Researcher: The target is the flagellar protein FliT from Gammaproteobacteria: MPSRQQHWEAIVALSRRMQSLAREGQWDEVTALELQRRNDMEAFFSRQVTADEAEFIAEGIREVMDLDRETMVRCAAAREETGKQAGVVHQGRRMEAAYNGNR

The starting binder is a nanobody, numbered sequentially along its chain: QVQLVETGGGLVQPGGSLRLSCAASGFTFSDRFMGWARQVPGKGLEWVSYIFNKYLIVYQDSVKGRFTISRDNAKSTVYLQMNSLKPEDTAVYYCATSRRLSLSVEGIDSWGQGTQVTVSS

Backbone model:
Amino acid sequence: MPSRQQHWEAIVALSRRMQSLAREGQWDEVTALELQRRNDMEAFFSRQVTADEAEFIAEGIREVMDLDRETMVRCAAAREETGKQAGVVHQGRRMEAAYNGNR
Amino acid sequence: QVQLVETGGGLVQPGGSLRLSCAASGFTFSDRFMGWARQVPGKGLEWVSYIFNKYLIVYQDSVKGRFTISRDNAKSTVYLQMNSLKPEDTAVYYCATSRRLSLSVEGIDSWGQGTQVTVSS
């Protein structure tokens, strides 16, 4: 049976894996790991945190929150770039290029 | 139904202080993470601080030492005391609650409507 600290460290490790996958654009895997981490965190925090364990939990929380912020920024950027390519290429760019060419 | 209502925002000069409050209702307050996130102009949403209980309190590095989060479970209220405010602290501050820790939209159970904090000369 893993210790409570080992259980916590495994949850934090999921966040590091999510960041690595996000950097590679593997969004389906990021989503799957987020769900796993969500369930693990909900189970972990179903117990109150004691003074003995607060320090290692707090350190992990800071890491998870910083990693998640980076993952969210990358996700938003990827969606914006995809929207620009799809929207601009399909309708707007074709019409603009044709118009400018006939001036 | 879960309700979170933020108050206490405003305009303040650099170096000044503000105290934000978030009144919560519609859930069992004492067994939830409570926290603050902020939407910085031109940037995404970023976490500021979370509190679970008196032992577990976490701050983002950029606010540590300047901001203090607290909760009053009897009043179902969470507070953010913001001291030594800087122009980069300008943002809409949102109160948030979760049964688990996450800054993603999908991981936060509920948000308030937000309160504007503006730090400007």

Where does it sit?

Modeller: On a mostly helical surface. The target offers hydrophobic M41, F45, I61 and M65, charged R38 and E42, and a loop around Q48 and V49. The binder meets these with its three CDR loops. Nothing here is measured: the structures are predicted, and each outcome is a computed judgement of the interface. Each variant is compared with the parent, the best design so far.

Researcher: What does L101->P do in the binder's CDR3?

Modeller: It ranks higher and becomes the parent. Leucine rests against target I61, while proline also reaches M41 and F45. Its compact ring probably suits this hydrophobic patch and may stiffen the loop.

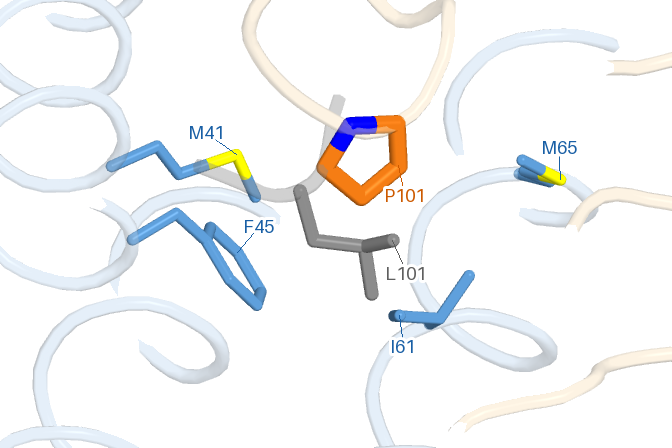
L101->P beside target M41, F45, I61 and M65, with the old side chain gray, the new one orange and target residues blue. Throughout, dashed lines are the polar contacts of just the one model drawn; the text follows the consensus of the predictions, so the two can differ.

Researcher: And P101->G at the same position?

Modeller: Predicted binding is far weaker, and the binder cannot be placed with confidence. Glycine removes the ring that meets target M41, F45 and I61 and frees the backbone; either could be responsible.

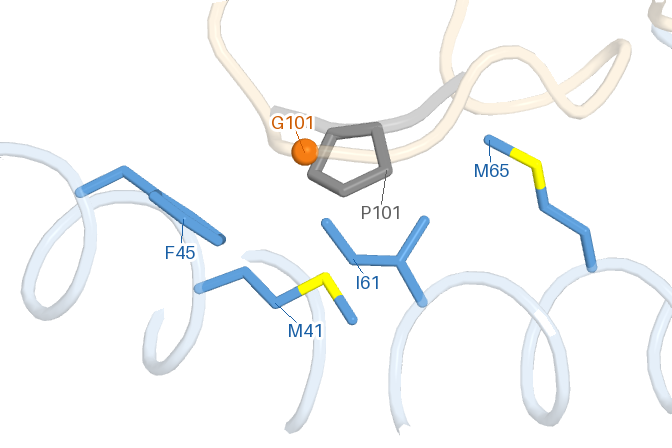
P101->G, overlaid on the parent's pose, with target M41, F45, I61 and M65.

Researcher: What about F33->R in CDR1?

Modeller: That ranks lower. Phenylalanine lies against target F45 and I61, whereas arginine finds no lasting partner. The binder moves, and its P101 loses target I61. A charged group seems poorly suited to this nonpolar spot.

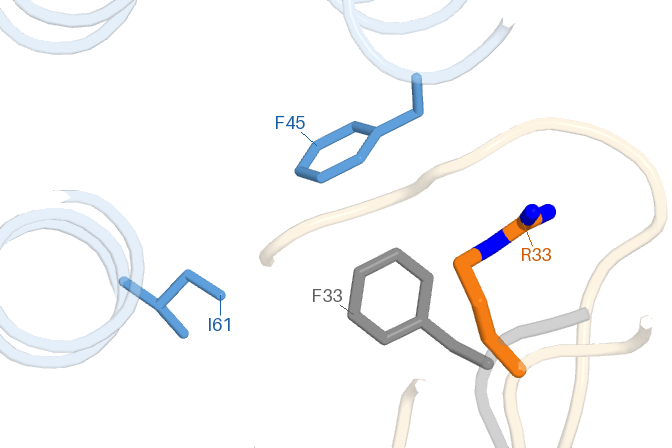
F33->R with target F45 and I61.

Researcher: How does N53->V fare in CDR2?

Modeller: It ranks far lower. Asparagine hydrogen-bonds to target Q48 and the backbone of V49. Valine's side chain can do neither, and the binder resettles. Those bonds likely hold CDR2 in register with the target loop.

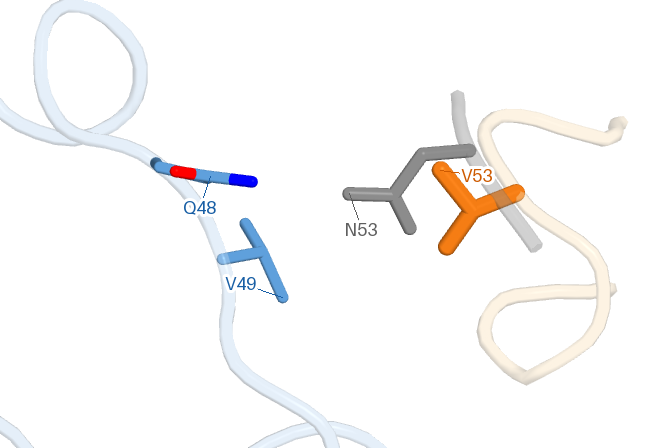
N53->V with target Q48 and V49.

Researcher: And Y55->L, also in CDR2?

Modeller: Predicted binding is weaker. Leucine touches target T50 and A51 just as tyrosine does. The binder sits differently, but the contacts don't explain the drop.

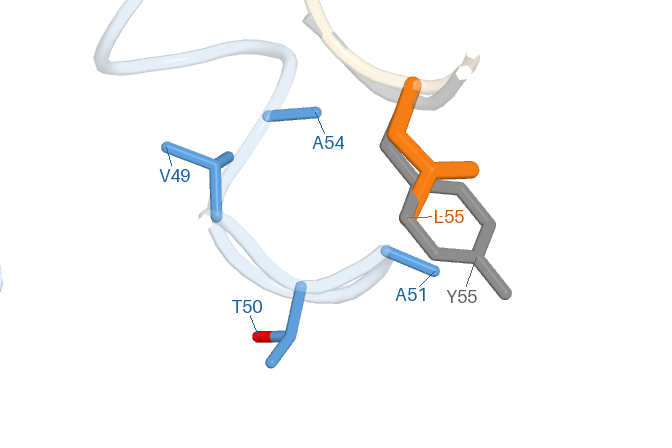
Y55->L with target V49, T50, A51 and A54.

Researcher: What happens with its neighbour, L56->S?

Modeller: The variant ranks lower. Leucine nestles among target F45, V49, I57, A58 and I61, and small, polar serine keeps only V49. The binder repositions and its D61 gains a salt bridge to target R62, apparently too little to replace the hydrophobic packing.

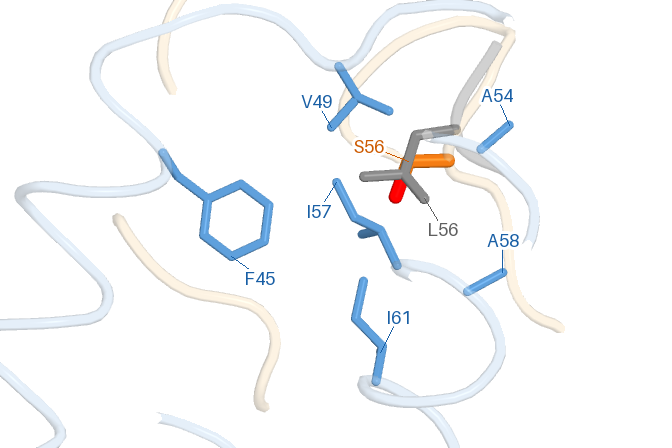
L56->S with target F45, V49, I57, A58 and I61.

Researcher: What does Y55->I give?

Modeller: Far weaker predicted binding. Isoleucine still meets target T50 and A51, but the binder shifts and its F33 comes away from target I61. Branching near the backbone might disturb CDR2, though the local contacts offer no explanation.

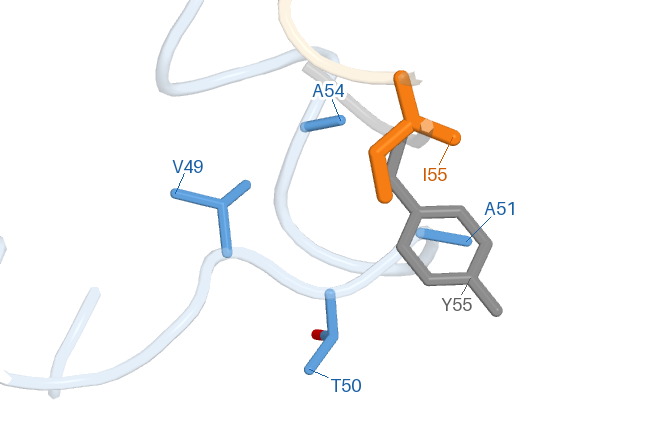
Y55->I with target V49, T50, A51 and A54.

Researcher: And F52->Y in CDR2?

Modeller: It ranks lower. Phenylalanine contacts target Q48 and V49, while tyrosine retains only V49 in an altered pose. The added hydroxyl may be hard to accommodate against the loop.

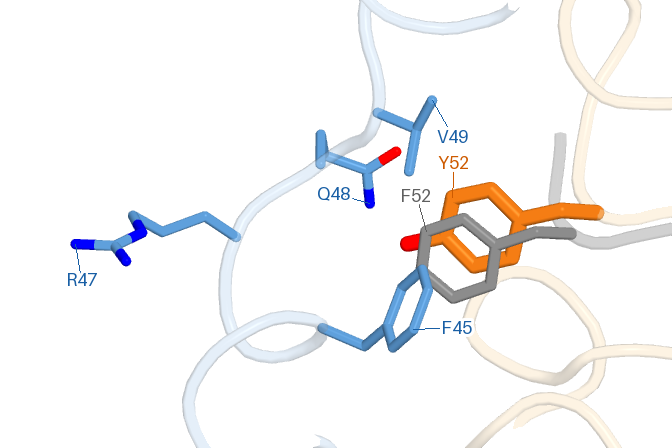
F52->Y with target F45, R47, Q48 and V49.

Researcher: What about Y50->S together with Y55->D, both in CDR2?

Modeller: The pair ranks about level with the parent, which stays. Serine gives up tyrosine's contact with target M65, and aspartate keeps A51 but not T50 as the binder adjusts. So neither tyrosine seems indispensable, although one mutation could be offsetting the other.

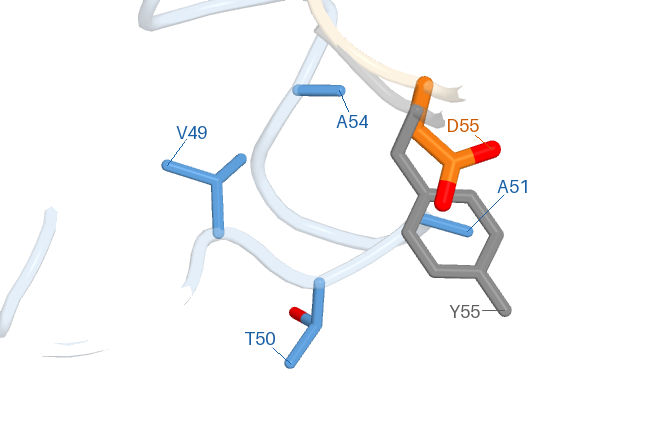
Y55->D with target V49, T50, A51 and A54.

Researcher: And F33->Y with P101->I, spanning CDR1 and CDR3?

Modeller: Predicted binding weakens. Tyrosine fails to hold target F45 and I61, and isoleucine keeps M41 and F45 but loses I61. Binder F52 and L103 move onto target I61 instead. Both mutations disturb the same patch, so neither can be singled out.

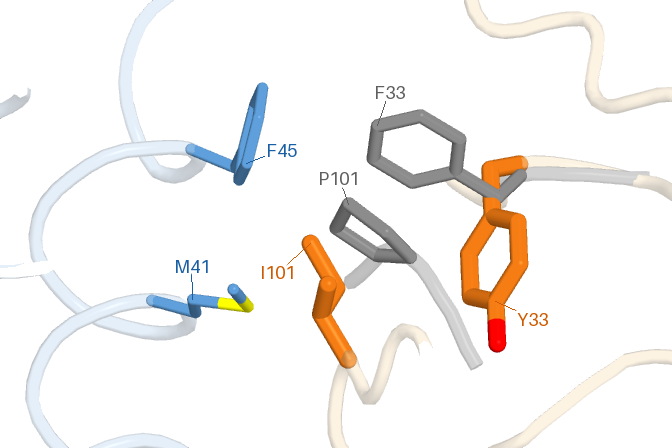
P101->I and F33->Y with target M41 and F45, the parent overlaid on the variant's pose.

Researcher: How about F33->E with F52->L?

Modeller: This ranks far lower. Glutamate abandons target F45 and I61, and leucine holds V49 without Q48. In the new pose, binder N53 also loses its hydrogen bond to target Q48. A charge beside the hydrophobic patch and a missing ring beside the loop could both contribute.

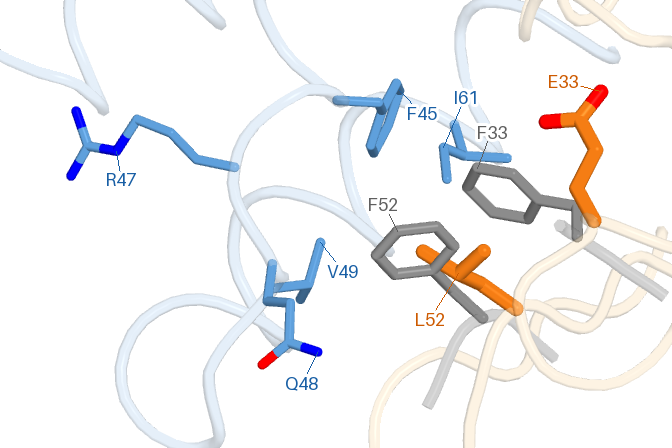
F52->L and F33->E with target F45, Q48, V49 and I61.

Researcher: What do R100->K and E106->R do in CDR3?

Modeller: Predicted binding is much weaker. Lysine still lies against target R38 and M41, keeping the like-charge encounter with R38, but loses arginine's salt bridge to target E42. Binder E106 only grazes target R38 and R94, and its replacement makes no stable contact. Extra positive charge may be unwelcome there, but the two effects aren't separable.

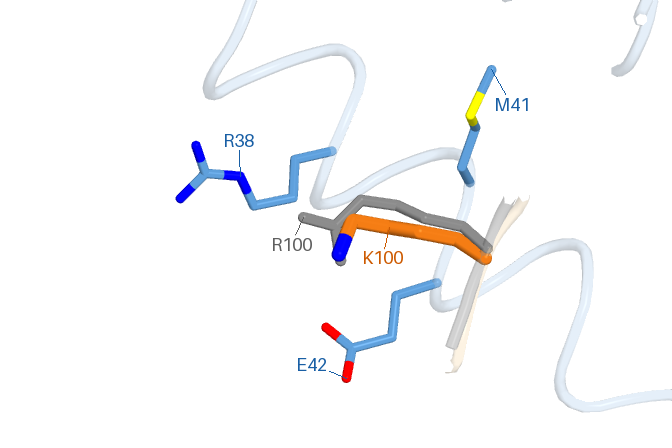
R100->K with target R38, M41 and E42.

Researcher: And F52->L paired with R99->K in CDR3?

Modeller: It ranks lower. Leucine again keeps target V49 without Q48, and lysine loses arginine's faint contact with target E42 and F45. The binder's N53 bond to target Q48 disappears too. That recurs in both variants carrying F52->L, hinting that the ring supports it.

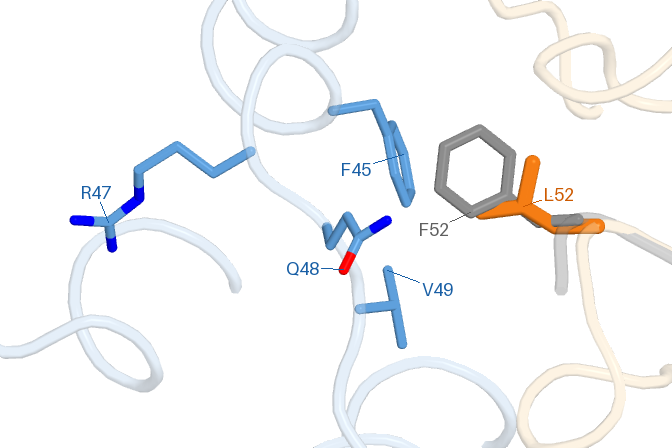
F52->L with target F45, R47, Q48 and V49.

Researcher: What does L103->I do in CDR3?

Modeller: Predicted binding is stronger, and this becomes the parent. Leucine touches target R37 and M65; with the binder reseated, isoleucine lies along M65, D68 and M72. The two are equal in size and similarly hydrophobic, so shape probably gives the better fit to this helix.

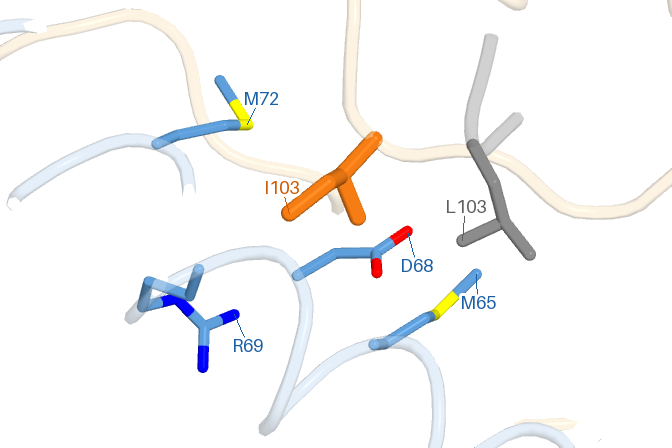
L103->I with target M65, D68, R69 and M72, the parent overlaid on the variant's pose.

Researcher: And R100->H with I103->T?

Modeller: The variant ranks lower. Histidine stays against target R38, M41 and E42, shedding both the like-charge encounter and the salt bridge. Threonine leaves target M65 and M72 and merely brushes R37 and D68. Lost hydrophobic packing is a plausible cause, though histidine may share responsibility.

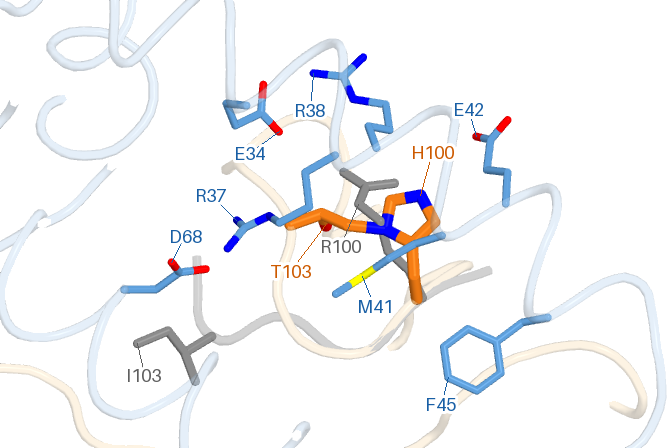
R100->H and I103->T with target R37, R38, M41, E42 and D68.

Researcher: What about S30->G and F33->Y, both in CDR1?

Modeller: They rank far lower. Glycine drops serine's light contact with target Q48, and tyrosine only skims F45, losing I61. As the binder moves, its F52 leaves the target loop and its N53 stops bonding to target Q48. This fits a preference for phenylalanine at 33, without isolating it.

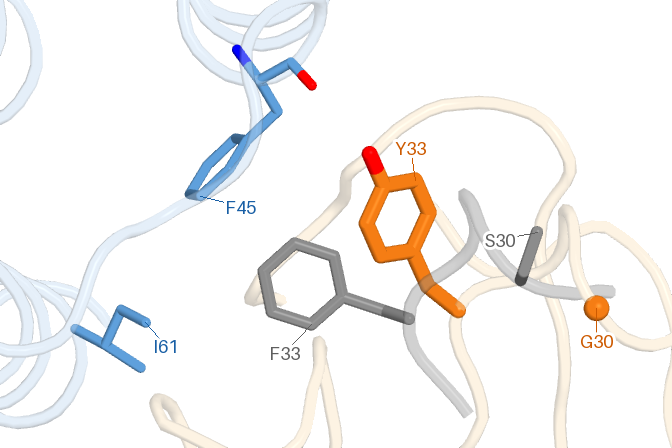
F33->Y and S30->G with target F45 and I61.

Researcher: And R100->Y with V105->A in CDR3?

Modeller: Predicted binding is stronger, so both mutations pass into the parent. Tyrosine covers target R38, M41 and E42 and adds F45, giving up the salt bridge but also the like charge beside R38. Position 105 trades glancing contacts with target Q91 and E96 for equally light ones with M95, A97 and A98. The binder resettles, and its I103 gains target Y99. A neutral ring plausibly suits this mixed surface, but the credit belongs to the pair.

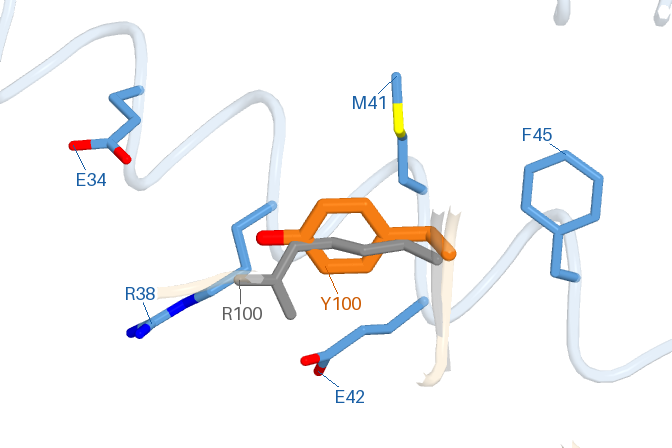
R100->Y with target E34, R38, M41, E42 and F45.

Researcher: What about Y100->R with P101->L?

Modeller: That ranks far lower. Arginine holds none of tyrosine's partners, and leucine swaps target F45 and I61 for a slight touch on M41. In the changed pose, binder R99 loses its salt bridge to target E42 and binder I103 leaves target M65. Both restored residues make contacts in the starting design, so their fit seems to depend on the rest of the loop.

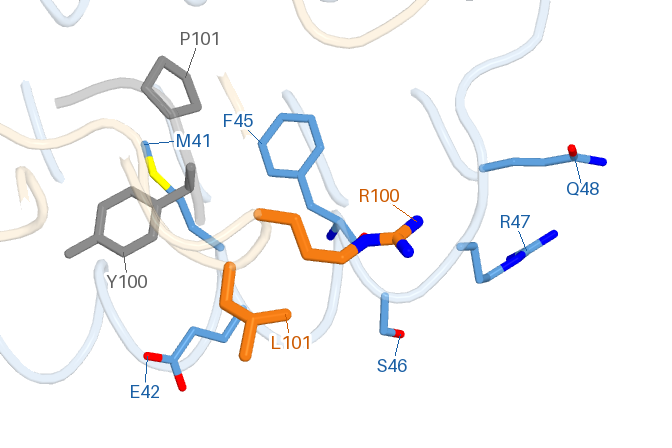
Y100->R and P101->L with target M41, E42 and F45, the parent overlaid on the variant's pose.

Researcher: Which design is best overall?

Modeller: The one carrying R100->Y, L101->P, L103->I and V105->A. It ranks far higher than the start, with a confidently predicted interface: QVQLVETGGGLVQPGGSLRLSCAASGFTFSDRFMGWARQVPGKGLEWVSYIFNKYLIVYQDSVKGRFTISRDNAKSTVYLQMNSLKPEDTAVYYCATSRYPSISAEGIDSWGQGTQVTVSS

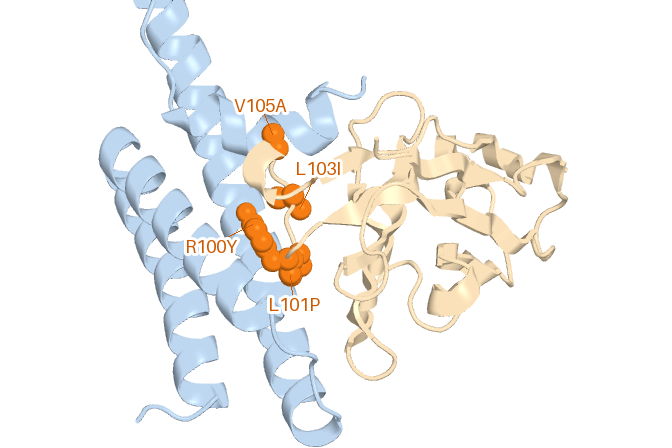
The final complex, with the target pale blue, the binder pale orange and side chains that differ from the start as orange spheres.

Researcher: So what does this target want from a binder?

Modeller: The predictions favor close nonpolar packing around target F45 and I61, supplied by an aromatic F33, an aliphatic L56 and a compact P101. At the target's Q48 and V49, they favor the ring of F52 and the hydrogen-bonding amide of N53. Binder I103 suits the helix bearing target M65 and M72, and Y100, introduced alongside A105, spans target R38 to F45.

In the final model, binder R99 and E106 form salt bridges with target E42 and R38 respectively. Target Y99 lies against binder framework residues A37, L45, W47 and W111 and hydrogen-bonds to binder Y50 and the S102 backbone, though no variant isolates those interactions.

The predictions argue against charge at binder position 33, an added hydroxyl at 52, valine at 53, leucine or isoleucine at 55, serine at 56 and glycine at 101. They favor keeping the hydrogen bonds to the target loop while fitting CDR3 closely to the hydrophobic helical surface.